Side-chain preferences of a minibinder against a Myrmicinae RGS domain

The site on this RGS domain-containing protein from Myrmicinae ants poses a mixed chemical problem. Exposed aromatic rings lie among acidic side chains, so a binder has to cover nonpolar surface while leaving nearby carboxylates with water or a polar partner. All structures and changes in binding described here are computed, not measured.

Target sequence: MSLSNQMFKCDCIKTNNLTKDELNRITDDVNKALIDSKGNELFESYLSQFKFLDGLVSLRLYNTCSEILNEKQNRSSQSNLSEEALESLITKVKMIKKTIEEEDITAIDFHIMSDLNKALEAKNKEKLLGVLERIKEECQNSLRDLHQNFRCYVLKK

Starting binder sequence: MTFEEAAREAREIARRHADRYRRRIAGTLERNMAYAEREPEFATRFARLQIKVSRMLREASDSPELRAYLRRLAEILKRLGGRDPEVRAWLASQ

The 94-residue binder meets the site with its first two helices and the loop between them. Binder N32, Y35, F42, R45, F46 and L49 surround target F110, while binder R20, R31, R48 and K52 form salt bridges with target D145, D109, D104 and D54, respectively. Each variant is built on and compared with the template, the best design up to that point.

Under Y21F+Y69R, predicted affinity for the target goes up. In helix 1, Y21 rests against target T106, whereas F21, lacking the hydroxyl, only grazes target D145. Binder R24 gains contact with target S142 and binder K52 packs against target D54, although binder R20 loses its salt bridge. Position 69, in helix 3, makes no lasting target contact before or after. The gain may reflect resettling around position 21, but neither mutation is isolated. Both enter the template.

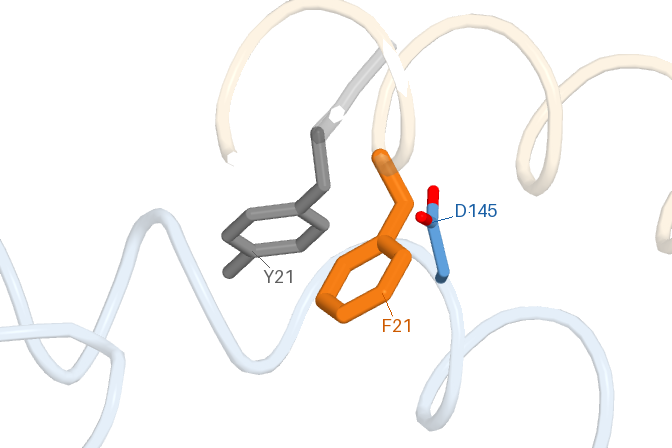
Y21F near target D145, with the old binder overlaid on the new pose; the old side chain is gray, the new one orange and target residues blue. In every panel, a dashed line is a polar contact in that particular model; the text follows the consensus of the predictions, so the two can differ.

Following R8E+N32D, the modelled complex shows impaired binding, and the template stands. N32, in helix 1, lies against target D109 and F110 and hydrogen-bonds to the F110 backbone. D32 keeps these contacts but sets a negative charge beside D109, so repulsion is a plausible cause. Position 8 is away from the interface, though its charge reversal could also contribute.

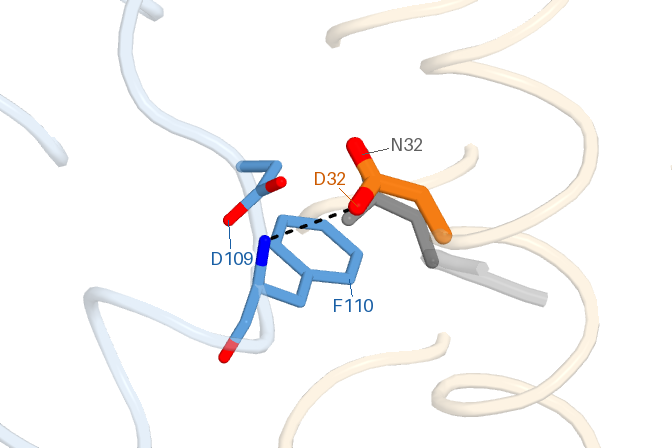
N32D beside target D109 and F110.

The N32D+R45M+F46R variant probably binds far less strongly and is discarded. It cannot be placed reliably on the target, so only the old contacts offer clues. In helix 2, R45 touches target E101 and F110, and F46 also meets F110. The mutations remove a positive charge near E101, replace an aromatic partner of F110 with a charged one, and add an acid near target D109. Any of these could be costly.

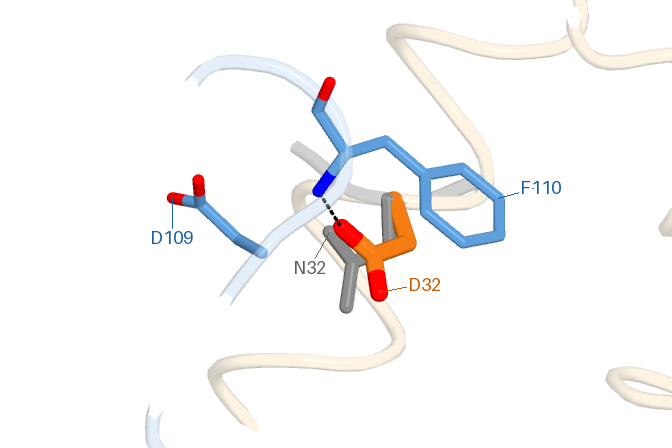
N32D with target D109 and F110.

It seems that the Y35R+F46Y+R48D variant binds much less strongly than the template in the model, with no dependable binding geometry. In the template, which is retained, Y35 of helix 1 covers target F110, H111 and S114 and hydrogen-bonds to H111, while R48 of helix 2 pairs with target D104. Likely penalties include losing that ring, bringing a hydroxyl toward F110 and facing D104 with another acid.

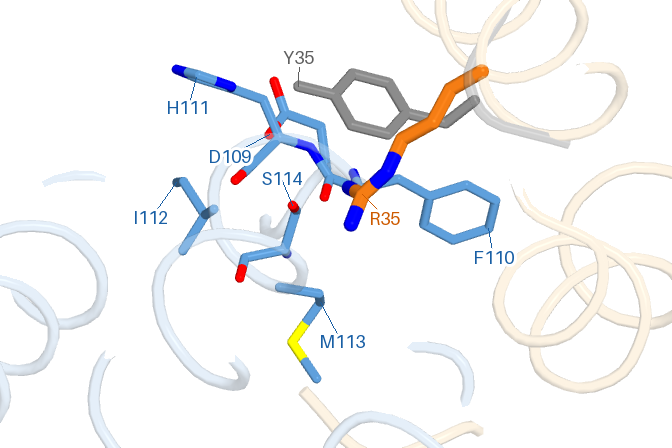
Y35R overlaid on the template's pose, with target D109, F110, H111, I112, M113 and S114.

The A10I+I25L+Y35N variant's predicted binding falls far short of the template's, and its position on the target is uncertain. A10 and I25, both in helix 1, have no persistent target contacts to lose. Suspicion therefore falls on position 35, where a small polar amide is unlikely to cover what tyrosine does, although the other mutations could disturb the binder's own packing. None is kept.

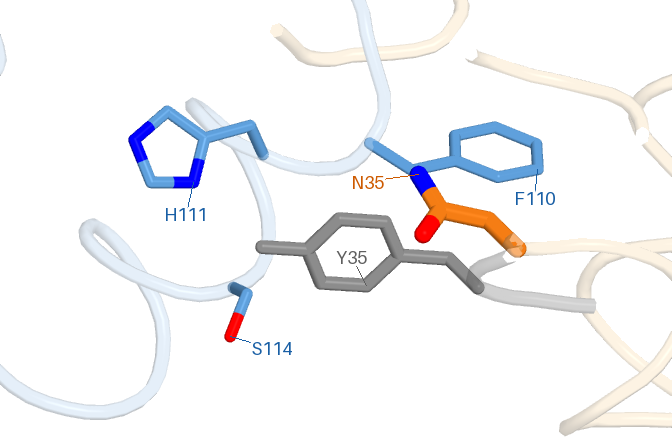
Y35N overlaid on the template's pose, with target F110, H111 and S114.

Incorporating Y35F+R48E is expected to reduce affinity, so the template is unchanged. F35 still covers target F110, H111 and S114 but loses the hydrogen bond to H111. E48 gives up the salt bridge to target D104 and leaves the interface. The decline is milder than in the variants carrying R35 or N35, which suggests that the ring supplies much of this position's value.

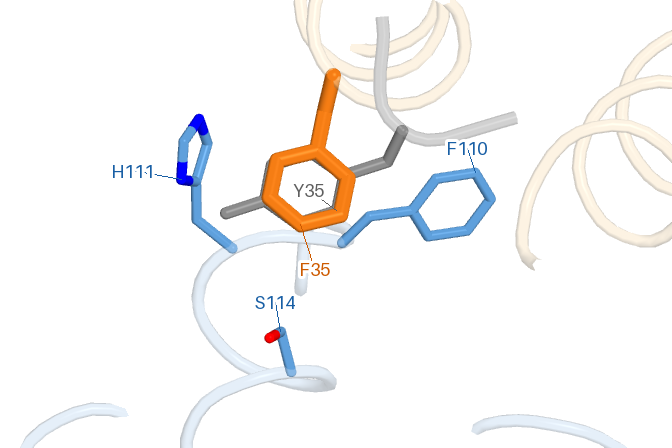
Y35F against target F110, H111 and S114.

Under Y35R+R48L, computed affinity goes down sharply, and the pair is dropped. No trustworthy arrangement of the complex emerges. Leucine avoids placing an acid near target D104 but cannot restore the salt bridge, and a flexible, charged arginine is presumably a poor substitute for the ring lying over target F110.

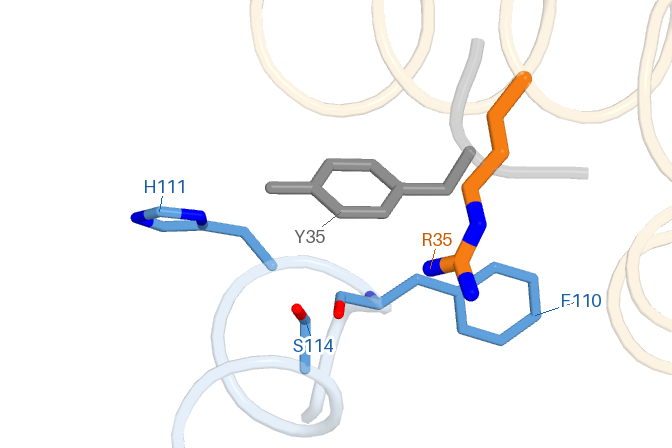
Y35R overlaid on the template's pose, with target F110, H111 and S114.

Following T28I+R45Q, the complex shows improved predicted binding, and both mutations join the template. In helix 1, T28 only brushes target D109, whereas the larger, nonpolar I28 packs against target T106. Q45 trades arginine's packing on target E101 and F110 for hydrogen bonds to target E101 and N117 and contact with M113. An amide can both donate and accept hydrogen bonds, which may suit this polar rim. The binder also shifts: its A36 reaches F110, and its Y35 hydrogen bond moves from target H111 to S114. Either mutation could drive the gain.

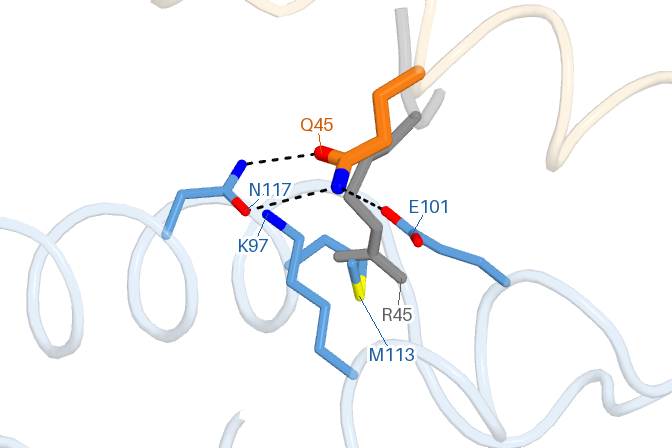
R45Q with target K97, E101, M113 and N117, the old binder overlaid on the new pose.

The A6S+I13L+F21I variant probably binds more strongly, by the same calculation, and becomes the template. All the changes lie in helix 1. I13 contacts target N149 and Y153, while L13 settles against target F50 and F52, an aromatic patch well suited to leucine. I21 keeps the contact of F21 with target D54 but not with T106, and S6 loses a marginal contact with target F8. As the binder shifts, its R20 gains salt bridges to target D54 and D145 and a hydrogen bond to the S142 backbone. These indirect gains may matter as much as the new packing.

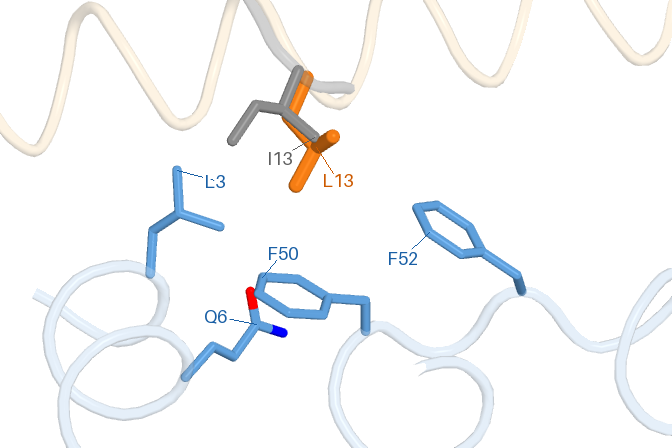
I13L with target L3, Q6, F50 and F52, the old binder overlaid on the new pose.

It seems from the prediction that the I21F+N32D variant binds far less strongly than the template, and it is set aside. No reliable pose is found. Phenylalanine served at position 21 in earlier templates but may fit less well near target D54 after the shift, while D32 again risks repelling target D109.

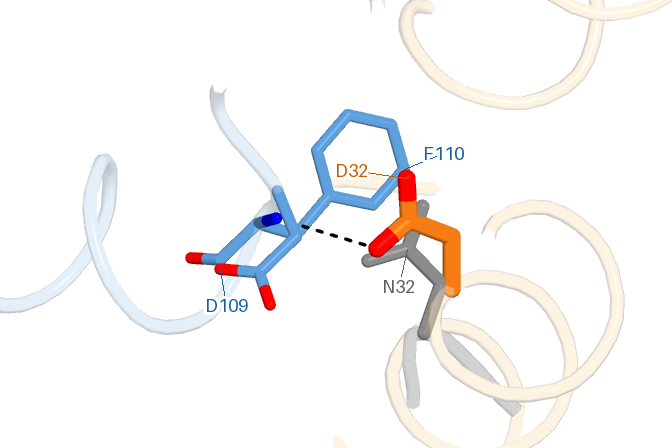
N32D next to target D109 and F110.

The E39M+R55F variant's modelled binding greatly underperforms the template, which stays in place. E39, in the binder's loop, forms a salt bridge with target K118, and R55, in helix 2, forms one with target D104. The variant's own contacts cannot be established, but neither nonpolar replacement can pair with a charge, a likely reason for the loss.

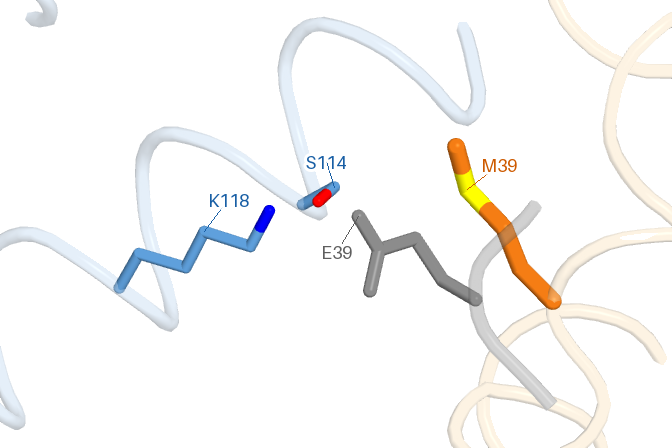
E39M overlaid on the template's pose, with target S114 and K118.

Incorporating I21F+N32D+A47S is predicted to reduce affinity greatly, and the mutations are not carried forward. The binder adopts a different pose, in which F21 still touches target D54 and D32 keeps the hydrogen bond to the target F110 backbone. Position 47, in helix 2, stays off the interface. The closeness of D32 to target D109 is the visible liability, though it may not explain the whole decline.

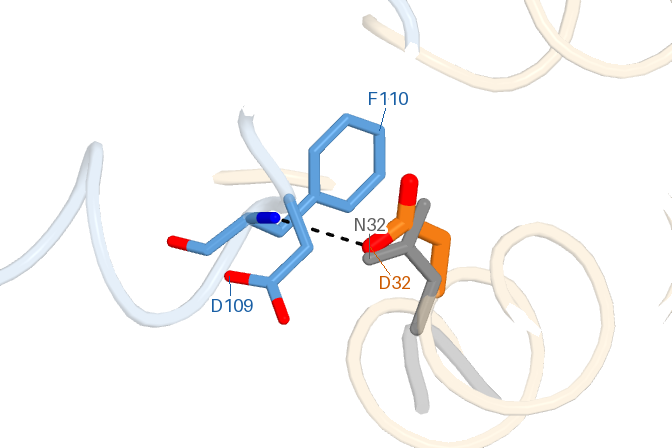
N32D alongside target D109 and F110.

Under E9G+L13I, expected affinity goes down steeply, leaving no well-defined complex, and the template is kept. E9 has no stable target partner, but glycine tends to destabilize a helix. Isoleucine branches closer to the backbone than leucine and may not reproduce the fit of L13 against target F50 and F52. Since earlier templates tolerate I13, that reversion cannot be assumed to act alone.

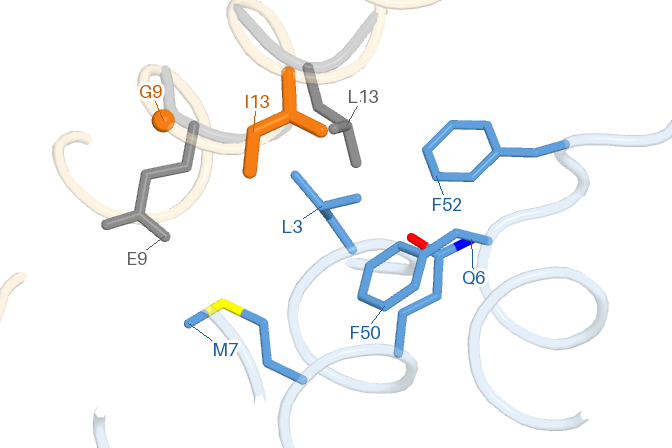
L13I and E9G overlaid on the template's pose, with target L3, Q6, M7, F50 and F52.

Following R11I+R58I, the computed complex shows severely impaired binding and no dependable geometry, so the variant is rejected. Neither R11 in helix 1 nor R58 in helix 2 consistently touches the target, and contacts do not explain the result. Exchanging charged, helix-favoring residues for isoleucines might unsettle the binder itself.

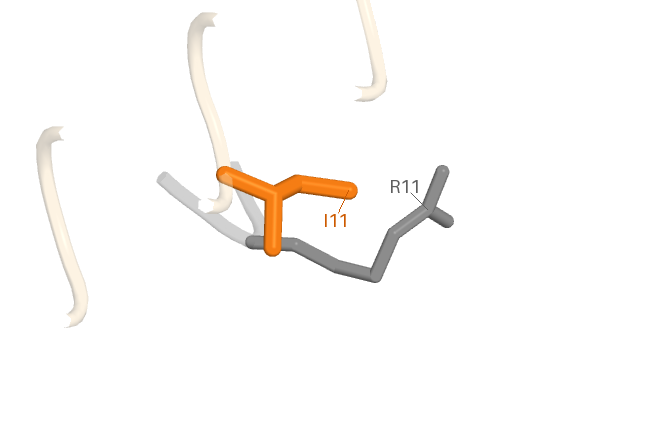
R11I overlaid on the template's pose, with no target residue near enough to draw.

The N32D+T44S variant is predicted to bind much less strongly and is not adopted. Its placement on the target is unresolved. T44, in helix 2, has no regular target contact and serine is a conservative replacement, which points toward the acid introduced beside target D109. Every variant containing N32D fares worse, although none tests it alone.

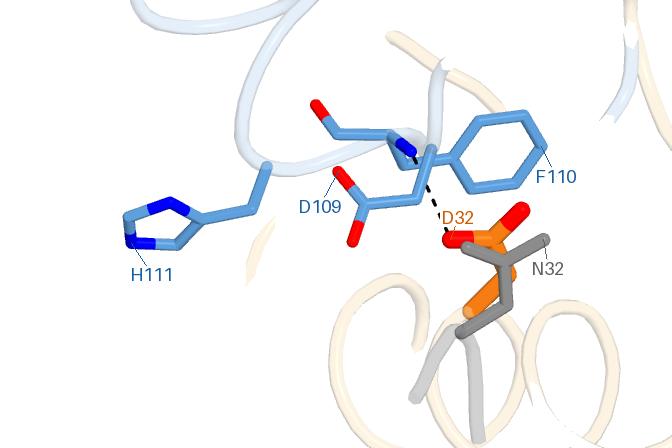
N32D with target D109, F110 and H111.

The best design overall carries A6S+I13L+Y21I+T28I+R45Q+Y69R relative to the start. Its predicted binding is far better than the starting binder's, and its interface is modelled with confidence.

Final binder sequence: MTFEESAREARELARRHADRIRRRIAGILERNMAYAEREPEFATQFARLQIKVSRMLREASDSPELRARLRRLAEILKRLGGRDPEVRAWLASQ

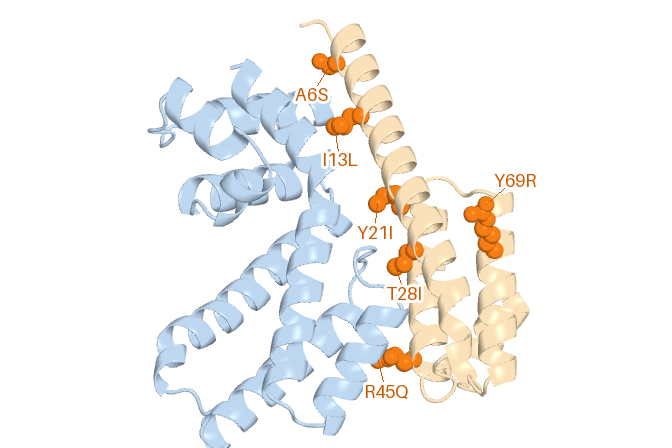
The whole final complex, with the target pale blue, the binder pale orange and side chains that differ from the start as orange spheres.

The predictions favor a largely nonpolar enclosure for target F110, supplied by binder Y35, A36, F46, L49, L73 and L77, with tyrosine preferred at 35. Along helix 1 they favor aliphatic side chains: L13 against target F50 and F52, I21 beside target D54, and I28 on target T106. Neutral amides suit the polar rim, where binder N32 bonds to the F110 backbone and binder Q45 to target E101 and N117. Complementary charges complete the interface, pairing binder R20 with target D54 and D145, R31 with target D109, R55 with target D104, and E39 with target K118.

Because the mutations come in groups, these preferences remain inferences. The predictions argue against an acid at binder position 32 or 48, loss of the ring at 35, more polar residues at 46, and nonpolar replacements for salt-bridging side chains. They also suggest caution with glycine in helix 1 and with exchanging helical arginines for isoleucine, even away from the target.